# An antibody Fv against a helical surface of a DUF4351 protein

The surface this antibody covers is mostly helical, made of two helical stretches and adjoining loops that mix small hydrophobic side chains with amides and charged groups. It belongs to a DUF4351 domain-containing protein from Marinospirillum sp. All structures and effects described here come from prediction rather than measurement, and real binding may differ.

Target sequence: MAAVTHESVKKVRGYIRELSADEEARRLAFVRERALRDEASQLRYAREQGLKQGEVKGEAKLLSMQIKMKFGEVSQDVVERLNQASAEQLEDWGMKILTAGTLEDLLA

Starting Fv: VH: DVQLVESGGGLVQPGGSRKLSCSASGFTFSSFTMHWVRQAPEKGLEWVAYITPRYGLTYYADTVKGRFTISRDDPKNTLFLQMTSLRSEDTAMYYCVRGKGLKNQPPGYFWGQGTTLTVSS VL: DIVMTQATSSVPVTPGESVSISCRSSKSLLYSKGNNRLYWFLQRPGQSPQLLIYRASNRASGVPDRFSGSGSGTAFTLTISRLEAEDVGVYYCMQDFLQPLTFGAGTKLELK

A model of the two together, with the target as the first chain:
């Protein structure tokens, strides 16, 4: 079955609800730590793709991946802003991503 | 007139592969995010994937991630969906959908007529 | 994922009536002041979906003024005044605030 159904959504919500608040907090912290450990290898791959392409497309792809890894979600507004950004803007954001505390601070 | 014409559907066995195409006309194809959305028989709508204009950023529903690849050929005004490892639950009408354009473009979500994919033994 | 809920699956209607269809989201769809990333589509029998309302309250080109959208944040309503027989079909809400894009299960309007 290919379509997402109401029953499938209910099962996922039920599982999440069963987690205790303390266990959920520890699980989320563990997931974040693992994502940070993986950052170096994902950055290497994304840099290689950008260098192979040698183009602004590679910079946008890398930045999109970095935003998702660091901030967890990529809203449609962010995707639209990335698509409209100049090469210069993408490079500026790429330099700032490691030190930005929030997505709002990065894209301001 | 804006037109989106999907093709490439049909009957495929489980585990098989198929590539859908969507031919676009009547608008500047290269300026729009393009989507695939599917609808299983007598069911609701499920977004499958999109690809952005300009930089070609791609995003996929978890149900198809790793099996489906969305791509576009802007000079030919054509959107593609390469599907592999097909399952019976991939059986659906597949719609090509024009999403949001770059700055100063019309509102998105113009739908084609669809092409039917049936995955069955 | 953002869950879109249309609590009512079917509504029997009579031409000339006014009808409202509700849609709720599990997360606020308000991106900026006045910009709710909520869309309404109508799928008539045998046809592909057609955009009616974008960003919660704006009618798409060619859509009659008897269709109106309202709501903000997590609760949205599509209202059809003076319903016509051609308005039957399934109405879907959709959000494009966050990937994956998600639809409500649909509300079918049927002639009594």
């Amino acid at each position: 079955m290919a379509a997402v159904t109401h029953e499938s959504v209910k099962k996922v919500r039920g599982y999440i609800r069963e987690l205790s608040a303390d266990e959920e907090a520890r699980r989320l912290a563990f997931v974040r730590e693992r994502a940070l450990r993986d950052e170096a290898s994902q950055l290497r791959y994304a840099r290689e793709q950008g260098l192979k392409q040698g183009e602004v497309k590679g910079e946008a792809k890398l930045l999109s991946m970095q935003i998702k890894m660091k901030f967890g979600e990529v809203s449609q507004d962010v995707v639209e802003r990335l698509n409209q950004a100049s090469a210069e803007q993408l490079e500026d954001w790429g330099m700032k991503i490691l030190t930005a505390g929030t997505l709002e601070d990065l894209l301001a | 007139d804006v037109q989106l014409v999907e093709s490439g559907g049909g009957l495929v066995q489980p585990g098989g592969s198929r590539k859908l195409s969507c031919s676009a006309s009547g608008f500047t194809f290269s300026s729009f995010t393009m989507h695939w959305v599917r609808q299983a028989p007598e069911k609701g709508l499920e977004w499958v994937a999109y690809i952005t204009p300009r930089y070609g950023l791609t995003y996929y529903a978890d149900t198809v991630k790793g099996r489906f690849t969305i791509s576009r050929d802007d000079p030919k005004n054509t959107l593609f969906l390469q599907m592999t490892s097909l399952r019976s639950e991939d059986t659906a009408m597949y719609y090509c959908v024009r999403g949001k354009g770059l700055k100063n473009q019309p509102p998105g979500y113009f739908w084609g007529q669809g092409t039917t994919l049936t995955v069955s033994s | 994922d953002i869950v879109m809920t249309q609590a009512t699956s079917s509504v029997p209607v009579t031409p000339g009536e006014s009808v409202s269809i509700s849609c709720r989201s599990s997360k606020s769809l308000l991106y900026s002041k006045g910009n709710n990333r909520l869309y309404w589509f109508l799928q008539r029998p045998g046809q592909s979906p057609q955009l009616l309302i974008y960003r919660a309250s704006n009618r798409a080109s060619g859509v009659p003024d008897r269709f109106s959208g309202s709501g903000s944040g997590t609760a949205f309503t599509l209202t059809i005044s003076r319903l016509e027989a051609e308005d039957v079909g399934v109405y879907y809400c959709m959000q494009d605030f966050l990937q994956p894009l998600t639809f409500g299960a649909g509300t079918k309007l049927e002639l009594k």

Numbering runs sequentially along each chain, without a standard antibody scheme. Antibody residues are marked heavy or light, and unmarked residues belong to the target.

At the outset, heavy CDR-H2 lies across the helices bearing Ala60 and Asn83, while the light chain meets the stretch from Glu73 to Glu80. This starting Fv is the current lead until a design surpasses it.

## Design 1

With heavy p.Pro53Lys + light p.Asp96Glu, predicted binding is much weaker. Heavy Pro53 only grazes Asn83, as light Asp96 does Gln76, and the variant has no reliable pose to inspect. Longer side chains may crowd the interface or disturb the loops, but such faint contacts do not explain the loss.

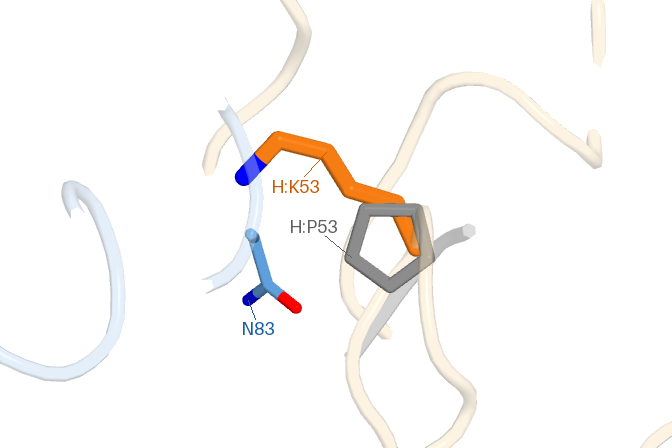
Heavy p.Pro53Lys near Asn83, overlaid on the earlier pose, with the old side chain gray, the new one orange and target residues blue. The close-ups each come from a single predicted structure, whose polar contacts are dashed; the description keeps to bonds found in a majority of the models.

## Design 2

Heavy p.Tyr50Val + p.Arg54Gln + p.Tyr55Ile, together with light p.Arg37Tyr, is strongly disfavored by the calculation. In the current lead, heavy Tyr50 hydrogen-bonds to Gln76, heavy Arg54 to the backbone from Asn83 to Ala85, and light Arg37 forms a salt bridge with Glu80. Heavy Tyr55 rests against Val56, Lys57, Ala60, Leu82, Asn83 and Leu90 while hydrogen-bonding to the Ala85 backbone. The replacements give up aromatic surface and positive charge together, and no dependable complex emerges to separate their effects.

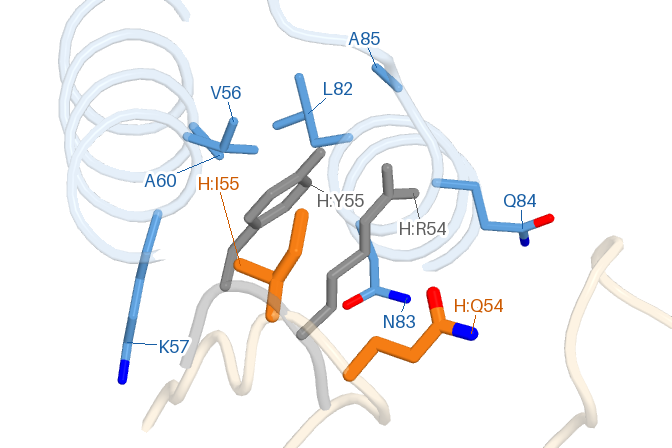
Heavy p.Tyr55Ile + p.Arg54Gln with Val56, Lys57, Ala60 and Leu82 through Ala85.

## Design 3

Computed binding goes down sharply for heavy p.Arg54Ile + p.Tyr55Phe with light p.Phe97Leu + p.Leu98Gln. Placement on the target becomes uncertain. Phenylalanine keeps the ring of heavy Tyr55 but lacks the hydroxyl for Ala85, and isoleucine cannot make the side-chain hydrogen bonds of heavy Arg54. The light substitutions may also unsettle the backbone pairing of light Phe97 with Gln76 and the packing of light Leu98 on Glu73 and Ser75.

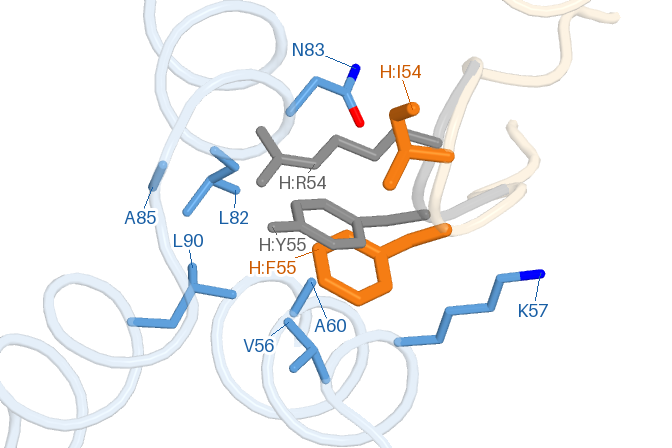
Heavy p.Tyr55Phe + p.Arg54Ile on the earlier pose, near Val56, Ala60, Asn83 and Ala85.

## Design 4

The pair heavy p.Tyr55Gln + light p.Tyr31Gln is expected to reduce affinity greatly, and its binding geometry is unresolved. Light Tyr31 normally lies against Asp77 and hydrogen-bonds to it. Glutamine can hydrogen-bond too, but it is flexible and polar, probably a poor substitute for the heavy Tyr55 ring on a largely hydrophobic patch.

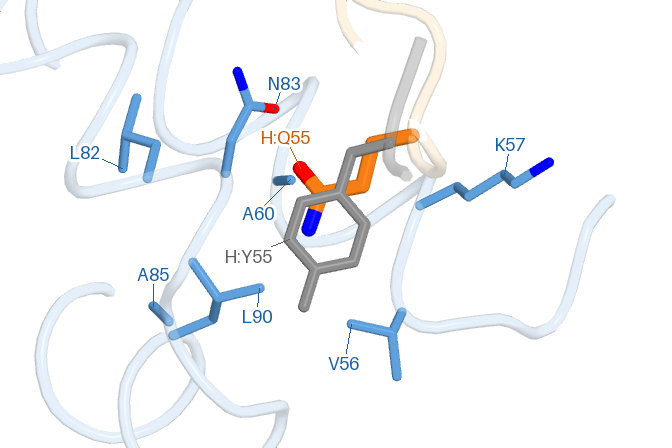
Heavy p.Tyr55Gln on the earlier pose, near Val56, Ala60, Leu82 and Leu90.

## Design 5

For heavy p.Tyr55Leu + p.Tyr59Pro, predicted binding is far weaker, with no trustworthy arrangement of the complex. Leucine is hydrophobic but has neither the reach nor the hydroxyl of heavy Tyr55. Heavy Tyr59 hydrogen-bonds to Ser64 and leans on Val79; proline cannot supply that bond and may also distort the antibody strand.

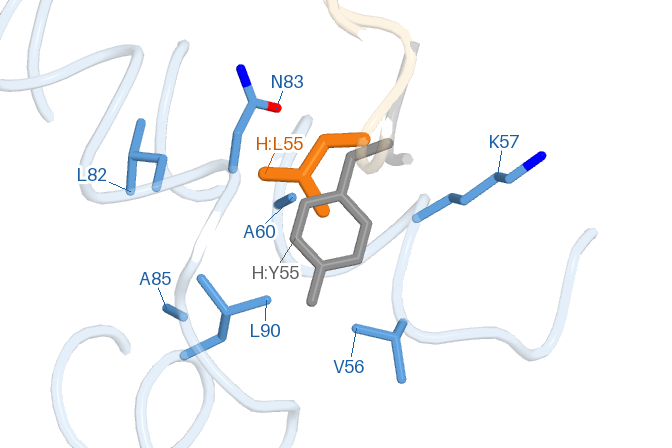
Heavy p.Tyr55Leu on the earlier pose, near Val56, Ala60, Leu82 and Leu90.

## Design 6

Heavy p.Arg54Asp + p.Tyr55Ser sends computed binding steeply down. The Fv finds no convincing position. Aspartate cannot donate to backbone carbonyls as heavy Arg54 can, and serine is too small to cover the patch beneath heavy Tyr55, so both may weaken the hold of this loop tip.

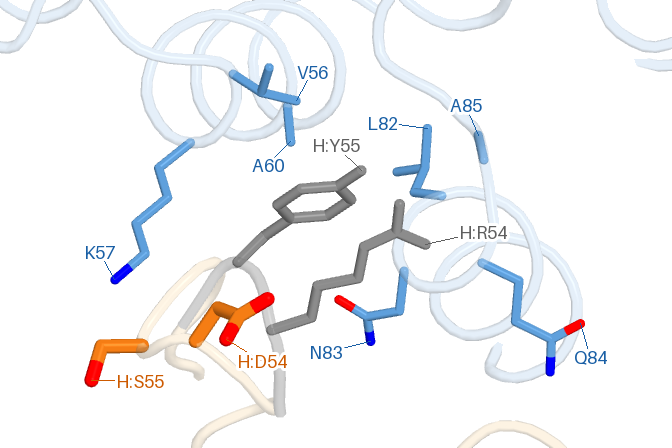
Heavy p.Tyr55Ser + p.Arg54Asp on the earlier pose, near Val56, Ala60 and Leu82 through Ala85.

## Design 7

The calculation disfavors heavy p.Thr28Asp + p.Arg54Leu + p.Tyr55Arg with light p.Tyr31Leu. In a shifted pose, heavy Arg55 still lies along Val56, Lys57, Ala60 and Asn83 and hydrogen-bonds to the Asn83 and Ala85 backbone, but no longer reaches Leu82 or Leu90. Arginine thus seems to imitate tyrosine only in part.

Heavy Leu54 trades the earlier hydrogen bonds for packing on Gln84, and light Leu31 touches Asp77 without bonding to it. Heavy position 28 makes no stable contact before or after.

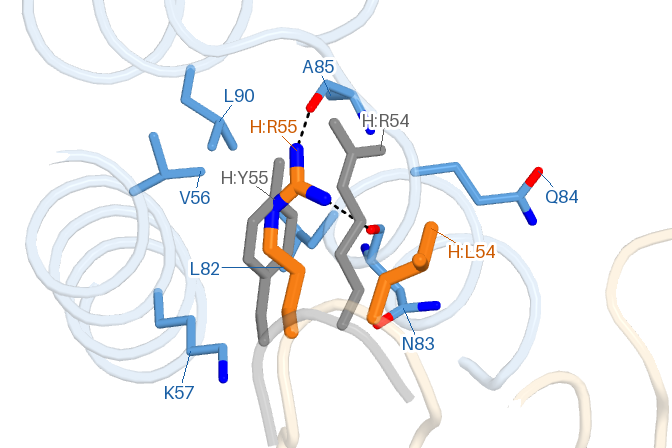
Heavy p.Tyr55Arg + p.Arg54Leu with Val56, Lys57, Leu82 through Ala85, and Leu90.

## Design 8

Heavy p.Thr52Ser + p.Pro53Ile is expected to reduce affinity severely. Heavy Thr52 both hydrogen-bonds to Asn83 and nestles against it. Serine keeps the hydroxyl but loses the methyl group, while isoleucine adds branched bulk next door. Either could upset the fit, though the modelled complex is too uncertain to show how.

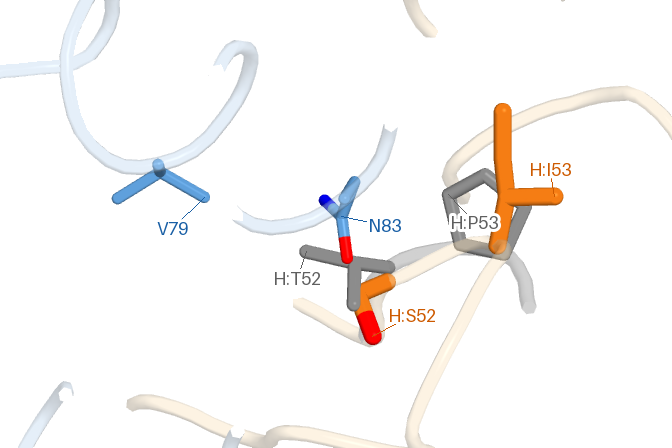
Heavy p.Thr52Ser + p.Pro53Ile on the earlier pose, beside Val79 and Asn83.

## Design 9

Predicted binding is weaker with heavy p.Arg54Ile + p.Lys100Pro + p.Tyr109Leu and light p.Gln99Ile. The Fv shifts, heavy Pro100 loses the lysine's salt bridge to Glu80, and heavy Ile54 merely brushes Lys57 and Asn83. Light Gln99 had hydrogen-bonded to Gln76 and the Val74 backbone; isoleucine instead packs against Val74 and pairs with it backbone to backbone. Heavy position 109 still has no lasting contact. The new packing apparently fails to repay the lost polar interactions.

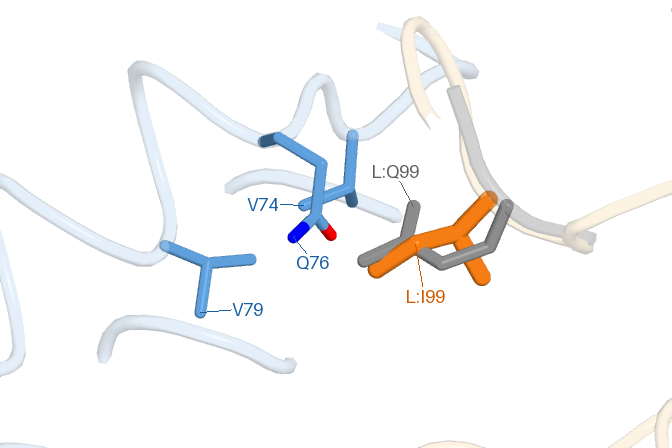
Light p.Gln99Ile with Val74, Gln76 and Val79.

## Design 10

Combining heavy p.Tyr55Ile + p.Leu102Phe with light p.Asp96Thr + p.Leu98Phe makes computed binding go down a long way, leaving the pose undefined. Heavy position 55 again loses its ring and hydroxyl. Bulkier rings replace light Leu98, beside Glu73 and Ser75, and heavy Leu102, which only skims Asn83 and Gln84. Light Asp96 has little contact to lose. The tyrosine is a plausible cause, but it is not isolated here.

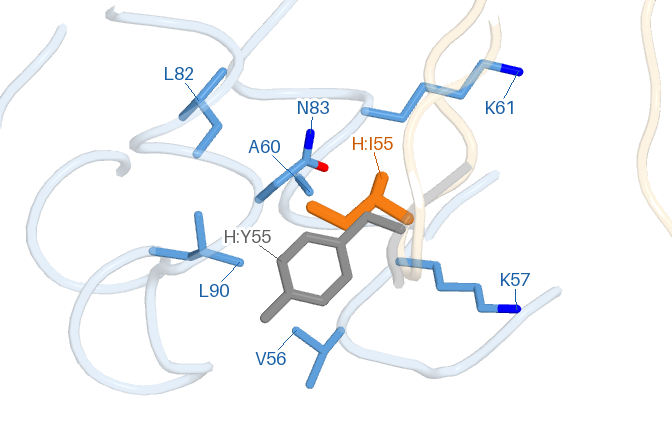
Heavy p.Tyr55Ile on the earlier pose, near Val56, Ala60, Leu82 and Leu90.

## Design 11

Heavy p.Pro53Ala + p.Tyr59His + p.Lys103Thr with light p.Tyr31Ser is favored by the calculation and becomes the current lead, carrying all four substitutions forward. Heavy Ala53 and heavy Tyr55 each gain a hydrogen bond from their backbone to Asn83. Replacing proline frees a backbone NH and may let the loop settle, with alanine adding little bulk.

Elsewhere, contacts recede. Heavy His59 loses the Ser64 bond and scarcely meets Val79, light Ser31 only grazes Asp77, and heavy Thr103 gives up a faint touch on Gln84. Heavy Arg54 loses its bond to the Asn83 backbone, and heavy Leu57 leaves Leu82. The new backbone bonds may outweigh these losses, though no single substitution can take the credit.

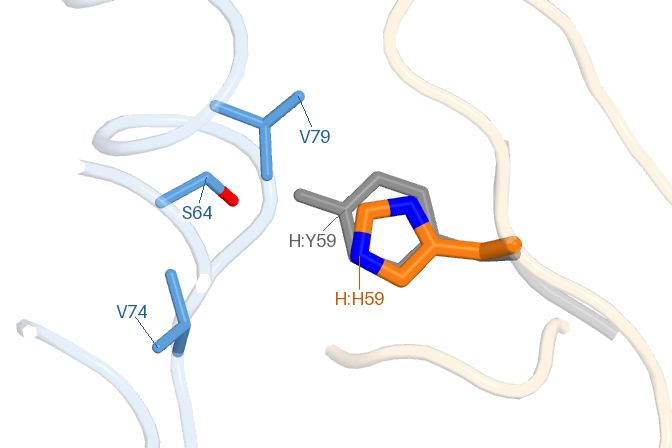
Heavy p.Tyr59His with Ser64, Val74 and Val79.

## Design 12

Heavy p.Arg54Gln + p.Leu57Phe is expected to enhance affinity further, and both substitutions pass into the current lead. Heavy Leu57 touched Ala60 and Lys61, whereas phenylalanine extends to Ser64, Leu82 and Asn83, suggesting that a broad ring better spans the two helices. Heavy Arg54 had rested on Asn83 and bonded to the Gln84 backbone; glutamine bonds to the Asn83 backbone instead, so positive charge appears dispensable here.

The pair gains overall even though heavy Tyr50 loses packing on Val79, heavy Tyr55 leaves Leu82, and light Asp96 comes close to the like-charged Glu80.

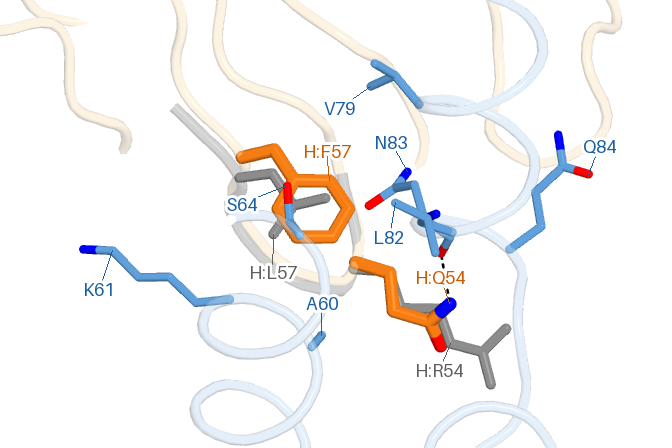
Heavy p.Leu57Phe + p.Arg54Gln with Ala60, Lys61, Ser64, Leu82 and Asn83.

## Design 13

With heavy p.Ala53Gly + p.Phe57Val + p.Asn104Pro and light p.Arg37Leu, predicted binding is much weaker, and no credible pose remains. Valine cannot match the span of heavy Phe57, and proline lacks the amide with which heavy Asn104 bonds to Gln84. Leucine cannot form the salt bridges that light Arg37 now makes with Asp77 and Glu80. Heavy Ala53 has only slight contact with Asn83 in the current lead, but glycine may loosen its loop.

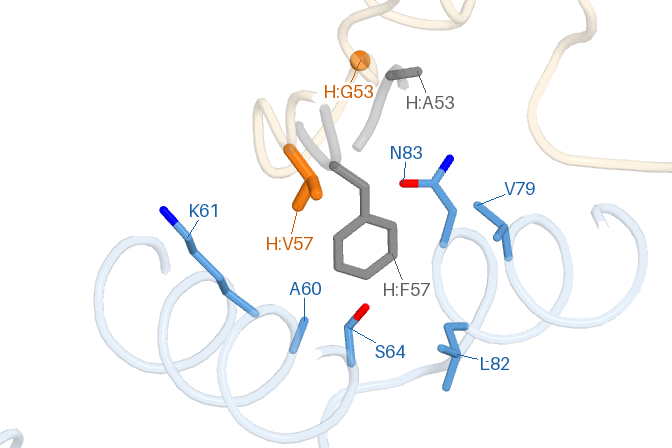
Heavy p.Phe57Val + p.Ala53Gly on the earlier pose, near Ala60, Lys61, Leu82 and Asn83.

## Design 14

Heavy p.Tyr50Phe + p.Thr52Leu + p.Thr103Met, along with light p.Ser32Lys, is heavily disfavored by the calculation. The first two remove the hydroxyls that bond to Gln76 and Asn83. Heavy Thr103 and light Ser32 are only marginally in contact with Gln84 and Asp77, respectively. The lost hydrogen bonds are the likelier explanation, although without a well-defined complex this remains an inference.

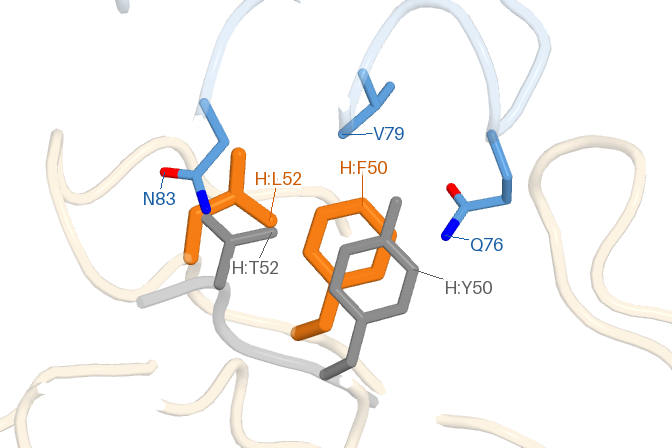
Heavy p.Thr52Leu + p.Tyr50Phe with Gln76, Val79 and Asn83.

## What the target asks of a binder

Design 12 is the best overall, with predicted binding much stronger than at the start and an interface modelled with moderate confidence. It carries heavy p.Pro53Ala + p.Arg54Gln + p.Leu57Phe + p.Tyr59His + p.Lys103Thr and light p.Tyr31Ser.

Final Fv: VH: DVQLVESGGGLVQPGGSRKLSCSASGFTFSSFTMHWVRQAPEKGLEWVAYITAQYGFTHYADTVKGRFTISRDDPKNTLFLQMTSLRSEDTAMYYCVRGKGLTNQPPGYFWGQGTTLTVSS VL: DIVMTQATSSVPVTPGESVSISCRSSKSLLSSKGNNRLYWFLQRPGQSPQLLIYRASNRASGVPDRFSGSGSGTAFTLTISRLEAEDVGVYYCMQDFLQPLTFGAGTKLELK

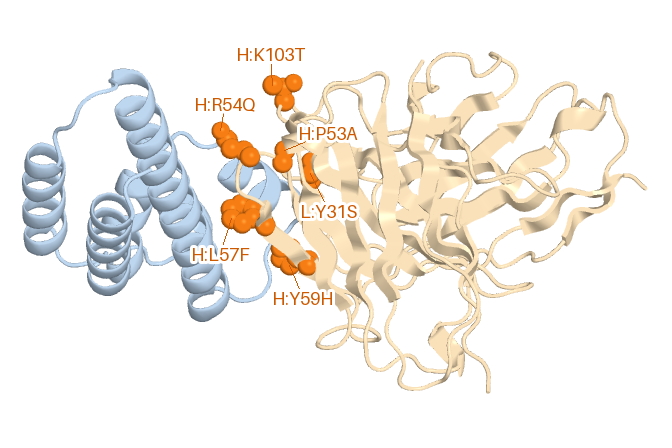
The final complex, with the target pale blue, the binder pale orange and side chains that differ from the start as orange spheres.

The predictions favor aromatic cover across the helices: tyrosine at heavy 55, over Val56, Ala60 and Leu90, and phenylalanine at heavy 57, reaching from Lys61 to Leu82. Around Asn83 they favor threonine at heavy 52, a small alanine at heavy 53 and a hydrogen-bond donor such as glutamine at heavy 54. Heavy Leu102 and Asn104 hold the neighboring Gln84.

Gln76 is met by the hydroxyl of heavy Tyr50 and the backbone of light Phe97, with light Leu98 against Ser75. The acidic Asp77 and Glu80 suit positive partners, with light Arg37 bridging both and heavy Lys100 pairing with Glu80. Light Asp96 remains a possible source of repulsion there.

Because substitutions always come in groups, the cautions are provisional. The calculations argue against replacing heavy Tyr55, adding bulk at heavy 53, stripping the hydroxyls from heavy 50 and 52, or removing the positive charges that face Glu80.